# Designing a Two-Helix Interface for Ribosomal Protein L30e

The target is the 50S ribosomal protein L30e from a Candidatus Woesearchaeota archaeon, and the binder is a 91-residue minibinder.

Target sequence: MAKKKKAIEENVLKIKKALEEEKVILGTKQVLEGLREGKVKEVYVSTNCPQDVLKDIEQLASISAIGVINLTQANDELGVVCKKPFSISVMAIKNE

Starting binder sequence, the first template: SSKKKYLRKLRRYVRRAKKLARAAKKFKNKDARIVVNNHVKRVFKAARKVKSEKLSAKKNKKYARRGRRIVKRGEAVVRKARAKEAAAANS

Every structure and every binding effect described here was computed, and none was measured in the laboratory.

## Helix 2 beside Arg36 and Gly38

The first trial made the change Val35Leu, on helix 2 of the binder. In this variant, the bond with the target was predicted to be far weaker than in the template, which therefore stayed as it was. In the template, Val35 rested against the target's Arg36 and Ser64. With leucine, no dependable placement of the binder was predicted, so its new contacts cannot be read. Leucine is as nonpolar as valine but larger, and the extra bulk may not have fitted here.

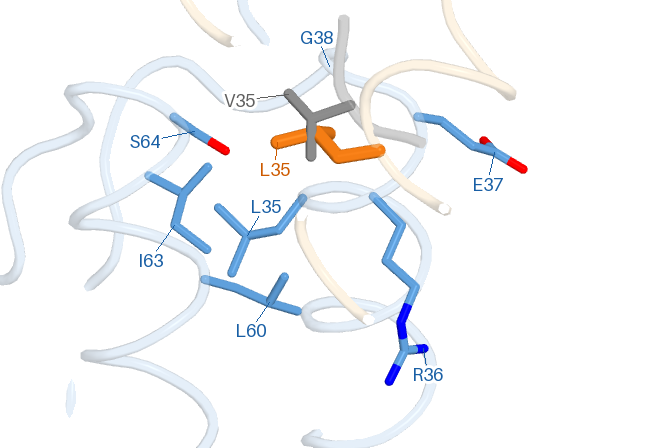
Close-up of Val35Leu, with the old side chain in gray, the new one in orange and target residues, including Arg36, Ile63 and Ser64, in blue. The close-ups each come from a single predicted structure, whose polar contacts are dashed; only those that persist from model to model count as bonds in the text.

The second trial made the change His39Arg, further along helix 2. The predicted status of this variant was affinity diminished versus the template, and the change was not carried forward. His39 had only brushed against the target's Gly38. The arginine variant gave no trustworthy pose. Arginine is long and positively charged, while glycine has no side chain to pair with it, so the added charge probably had little to gain at this spot.

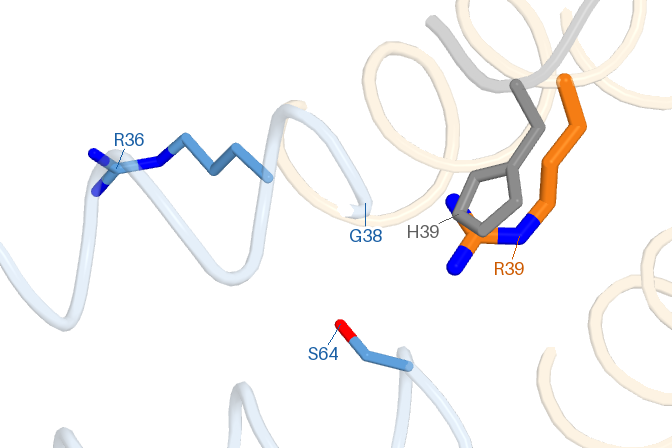
Close-up of His39Arg, with the target's Arg36, Gly38 and Ser64.

## Helix 3 and the end of the target chain

The third trial turned to helix 3 with Arg66Asp. Variant against template, the variant was predicted to bind weaker, and the template was retained. Arg66 had lain against Glu96, the last residue of the target, and formed a salt bridge with it. Aspartate reverses the charge, so an attraction between opposite charges would likely have become a repulsion between like ones. The model offered no reliable pose in which to check this.

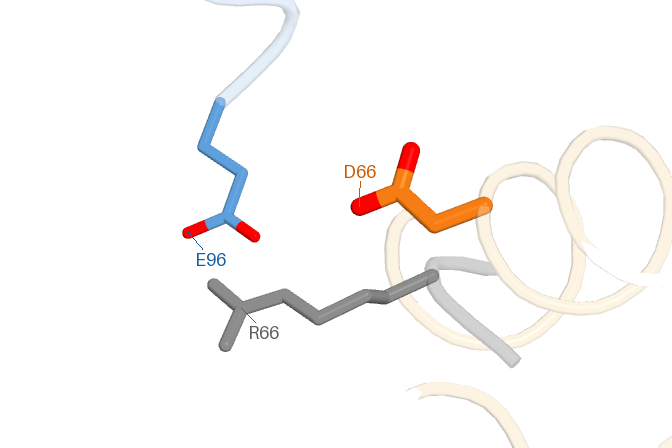
Close-up of Arg66Asp, with the target's Glu96.

## Helix 2 around Arg36 and Ile63

The fourth trial returned to helix 2 with Asp31Lys. On this prediction, the change would make binding weaker, and it was dropped. In the template, Asp31 formed a salt bridge with the target's Arg36 and also touched Leu60. Lysine carries the same positive charge as Arg36, so it could not have kept that salt bridge, which is a likely reason for the loss. The variant's own position on the target was left uncertain.

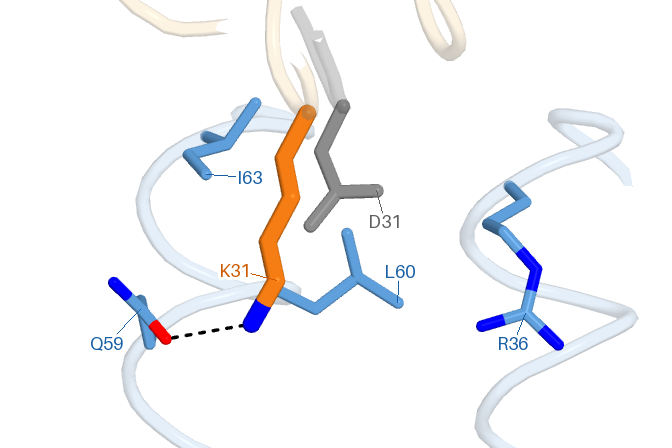
Close-up of Asp31Lys, with the target's Arg36, Leu60 and Ile63 among the residues drawn.

The fifth trial changed the neighboring residue, Ala32Lys. In this variant, the bond with the target was predicted to be about as strong as in the template, and the template was left unchanged. Ala32 had made only slight contact with the target's Ile63, whereas Lys32 lay against it, and the binder's Val35 now reached Ile63 too. Elsewhere, the binder's Arg69 lost its salt bridge with the target's Glu96. The gains near Ile63 may have been offset by that loss.

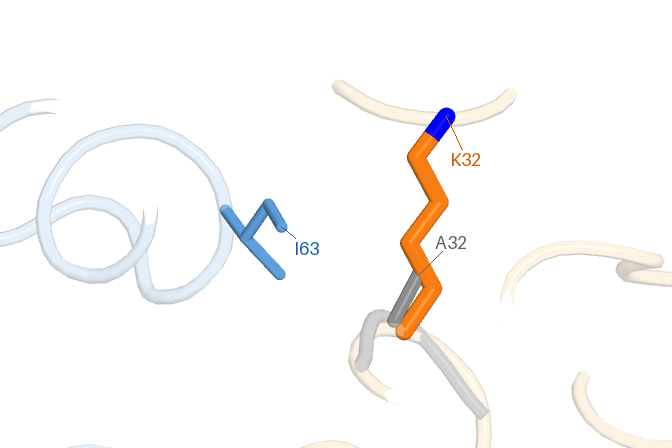
Close-up of Ala32Lys, with the target's Ile63.

The sixth trial made the change Ile34Lys, also on helix 2. Its predicted status was affinity diminished versus the template, so isoleucine stayed. Ile34 had rested against the target's Arg36. Lysine would bring a positive charge towards a residue that is already positive, and that repulsion may have counted against it. No confident arrangement was predicted for the variant, so the contacts cannot confirm the idea.

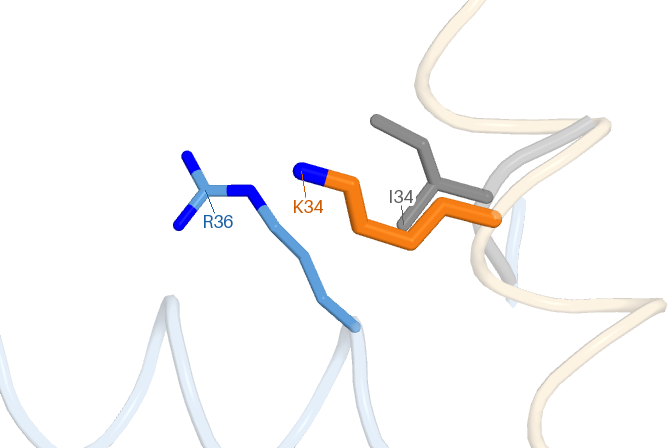
Close-up of Ile34Lys, with the target's Arg36.

## The arginines near Glu96

The seventh trial made the change Arg42Ile, near the far end of the helix 2 contact surface. Variant against template, the variant was predicted to bind weaker, and Arg42 was kept. Its side chain had hydrogen-bonded to the backbone of the target's Gly38 and formed a salt bridge with Glu96. Isoleucine has neither charge nor hydrogen-bonding groups in its side chain, so it could replace neither contact. How the variant would sit on the target was not resolved.

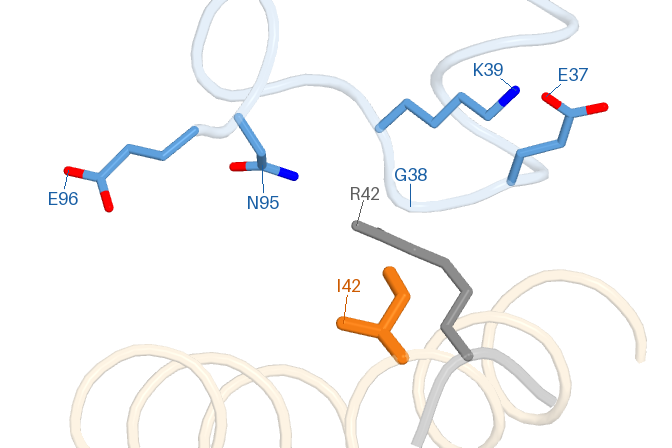
Close-up of Arg42Ile, with the target's Glu37, Gly38, Asn95 and Glu96 among the residues drawn.

The eighth trial went back to helix 3 with Arg66Glu. On this prediction, the change would make binding weaker, and the template stood. As in the aspartate trial, a residue that had paired with the target's Glu96 was given a negative charge. Glutamate is longer than aspartate, yet the direction of the result was the same. That fits the inference that the sign of the charge mattered here, although this variant also lacked a dependable pose.

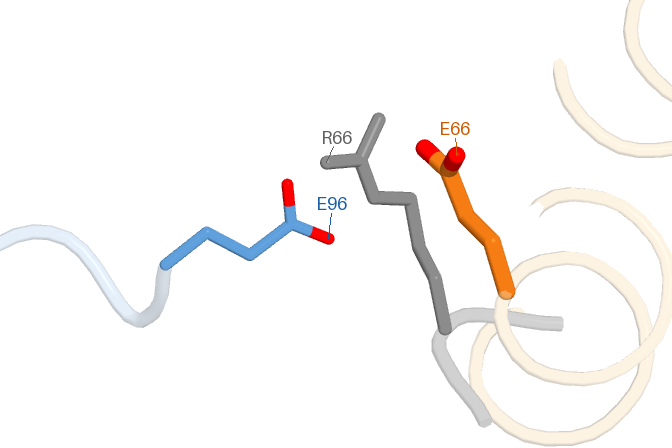
Close-up of Arg66Glu, with the target's Glu96.

## Val35 revisited

The ninth trial made the change Val35Thr, on helix 2. In this variant, the bond with the target was predicted to be far weaker than in the template, and valine was kept. Threonine is close to valine in size but carries a polar hydroxyl group. It was replacing a nonpolar side chain that lay against the target's Arg36 and Ser64, so polarity may have been the trouble this time, as bulk may have been with leucine. Once more, no pose was predicted with confidence.

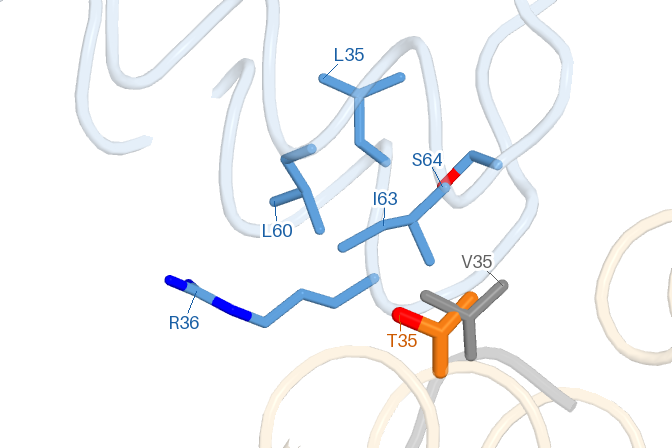
Close-up of Val35Thr, with the target's Arg36, Leu60, Ile63 and Ser64 among the residues drawn.

## Helix 3 beside Ala65

The tenth trial made the change Ala76Lys, on helix 3. Its predicted status was affinity improved over the template, and the variant became the new template. Ala76 had scarcely met the target's Ala65, while Lys76 lay against it. The binder's Arg73 also gained a side-chain hydrogen bond to the backbone of Ala65, though Lys80 lost its contact with the target's Ser62. The longer side chain of lysine probably helped by covering more of the surface at Ala65.

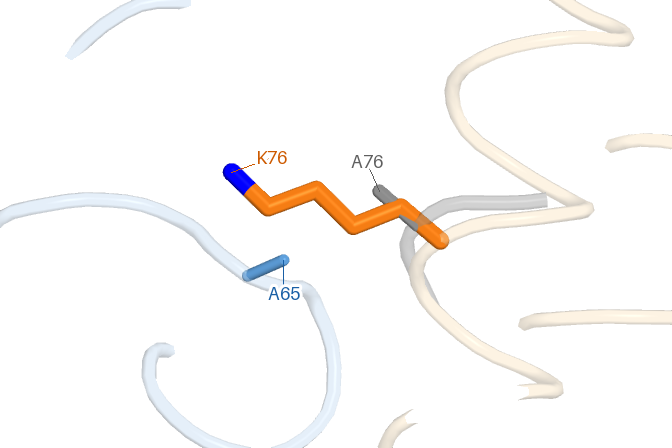
Close-up of Ala76Lys, with the target's Ala65.

The eleventh trial made the change Asn60Asp, also on helix 3. Variant against template, the two were predicted to bind about the same, and the change was not adopted. Neither Asn60 nor Asp60 held a steady contact with the target. The swap adds a negative charge, but apparently too far from the interface to matter much.

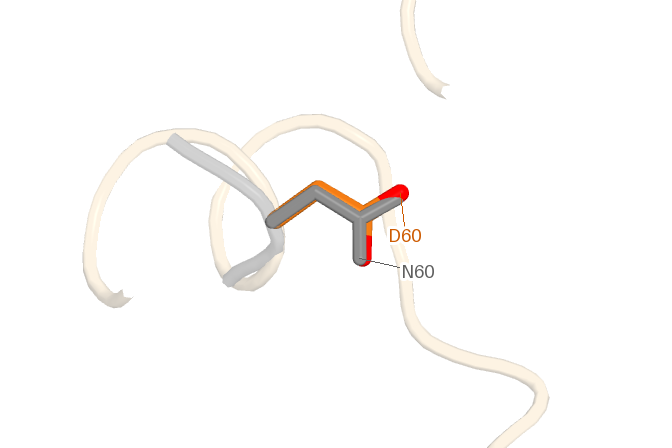
Close-up of Asn60Asp, where no target residue lies close enough to be drawn.

## Position 39 and Gly38

The twelfth trial made the change His39Leu, on helix 2. On this prediction, the change would make binding stronger, and it was carried forward beside Lys76. Where His39 had only grazed the target's Gly38, Leu39 rested against it. The hydrogen bond from Arg73 to the backbone of Ala65 was lost, so the gain came despite a missing polar contact. A nonpolar side chain probably suits this spot, where the target offers no side chain of its own.

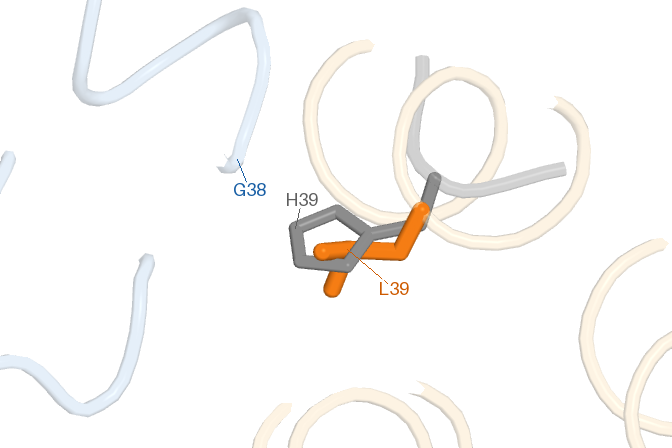
Close-up of His39Leu, with the target's Gly38.

## Helix 2 from Asp31 to Leu39

The thirteenth trial made the change Asp31Tyr. In this variant, the bond with the target was predicted to be far weaker than in the template, and aspartate stayed. Asp31 still held its salt bridge with the target's Arg36 and its contact with Leu60. Tyrosine is bulky and aromatic, and it lacks the negative charge needed for that salt bridge. Lysine had also fared worse here, so losing the charge is a likely common cause, though the tyrosine pose was too uncertain to show it.

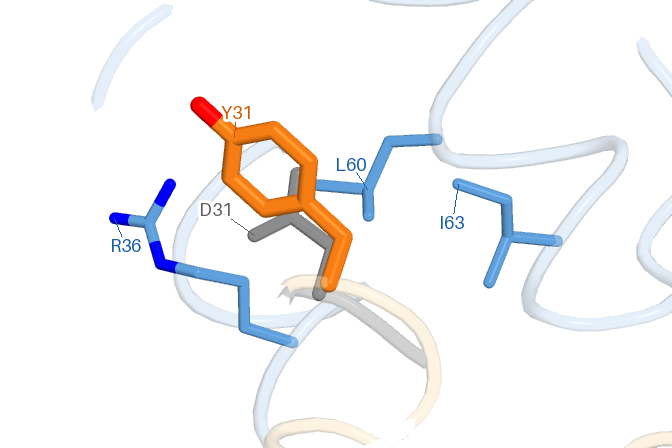
Close-up of Asp31Tyr, with the target's Arg36, Leu60 and Ile63.

The fourteenth trial made the change Leu39Ser, at a position already altered in the template. The predicted status was affinity diminished versus the template, and leucine was kept. Leu39 had lain against the target's Gly38, but Ser39 held no steady contact with the target. Serine is smaller and more polar, and it probably gave up the nonpolar contact that leucine had supplied.

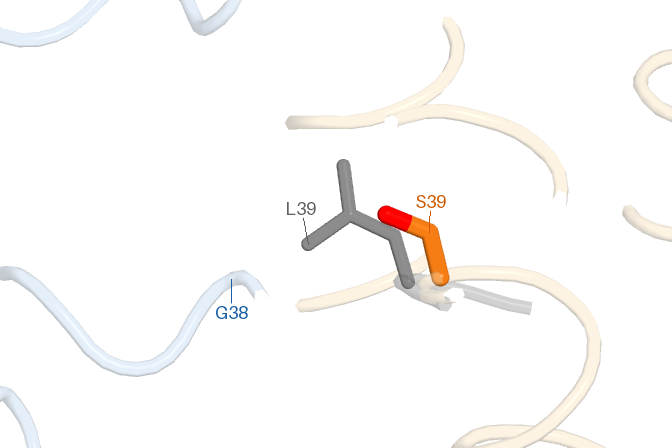
Close-up of Leu39Ser, with the target's Gly38.

The fifteenth trial made the change Asn38Leu. Variant against template, the variant was predicted to bind far weaker, and asparagine was retained. The side chain of Asn38 hydrogen-bonded to the backbone of the target's Arg36, and it also touched Arg36 and Glu37. Leucine cannot form such a hydrogen bond, which may explain much of the loss. The variant itself had no well-defined pose.

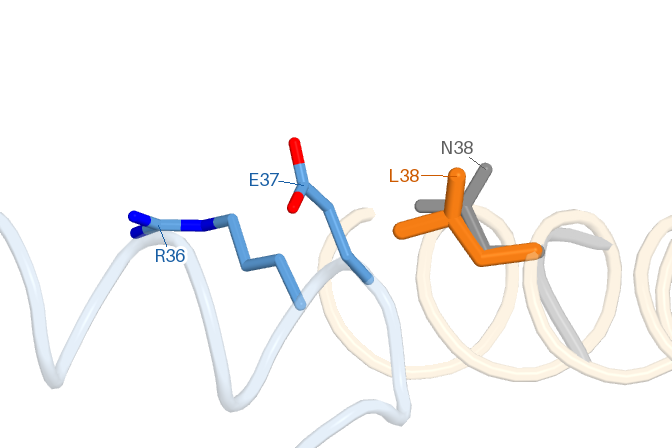
Close-up of Asn38Leu, with the variant laid onto the earlier design's pose beside the target's Arg36 and Glu37.

## Position 42 beside Glu37 and Gly38

The sixteenth trial made the change Arg42Asn, on helix 2. On this prediction, the change would make binding stronger, and the variant became the template. By this stage, Arg42 hydrogen-bonded to the backbone of the target's Gly38 and to Asn95. Asn42 instead used its side chain to hydrogen-bond to the backbone of Glu37. The count of contacts does not explain the gain, since two hydrogen bonds gave way to one. What can be said is that asparagine, though shorter and uncharged, kept a polar link to the target.

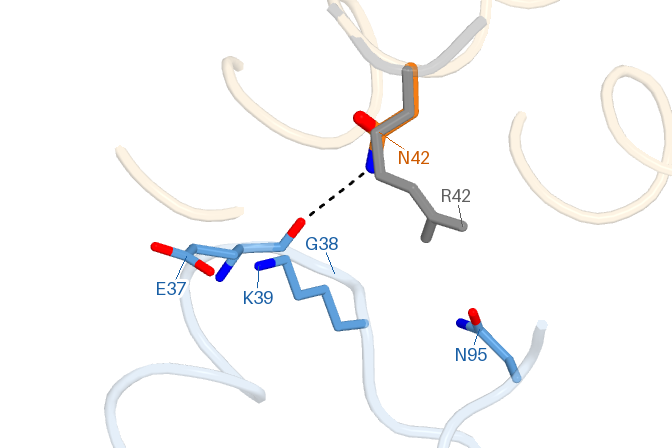
Close-up of Arg42Asn, with the target's Glu37, Gly38 and Asn95 among the residues drawn.

## The finished interface

The design from the sixteenth trial was the overall best. It carried His39Leu, Arg42Asn and Ala76Lys, and it was predicted to bind far better than the starting design, with a confidently modelled interface.

Final binder sequence: SSKKKYLRKLRRYVRRAKKLARAAKKFKNKDARIVVNNLVKNVFKAARKVKSEKLSAKKNKKYARRGRRIVKRGEKVVRKARAKEAAAANS

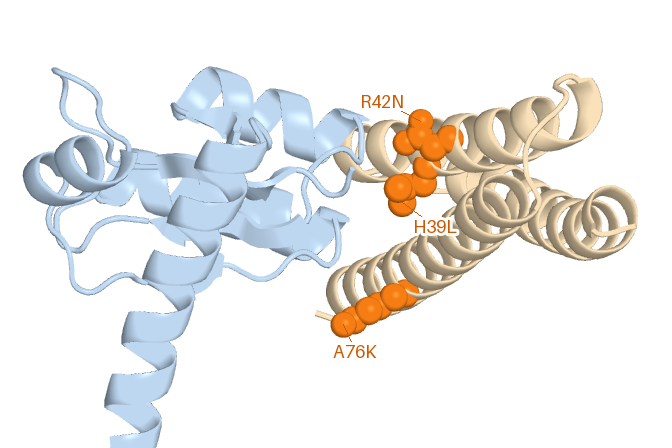
The whole final complex, with the target in pale blue, the binder in pale orange and the side chains that differ from the start as orange spheres.

## What this target wants from a binder

The predictions favor a helix 2 that meets the target's Arg36 with a negative charge at position 31 and nonpolar side chains nearby. Asp31 outranked both lysine and tyrosine. Ile34 outranked lysine, the only alternative tried there. Position 35 was exacting: valine far outranked both the larger leucine and the more polar threonine.

Further along the helix, the predictions favor side chains that can hydrogen-bond to the target's backbone at positions 38 and 42. Asn38 far outranked leucine. At position 42, arginine outranked isoleucine, and asparagine later outranked arginine, although on a template that had changed in between. Position 39, facing Gly38, favored leucine over histidine and over serine, while arginine ranked below histidine.

On helix 3, a lysine at position 76 was favored for its reach over Ala65. Arg73, Val77 and Lys80 also touched the target in the final model, against Ile66, Ser64 and the backbone of Ser62, but they were never varied, so their importance remains untested.

Glu96 calls for more caution. Both acidic replacements of Arg66 ranked worse, so negative charge facing it is best avoided. Yet the final model showed no main contact with Glu96, so a salt bridge there does not appear essential.

The predictions therefore advise against positive charge close to Arg36, negative charge close to Glu96, and changes of size or polarity at Val35. They also suggest spending little effort on positions such as 60, which do not reach the target.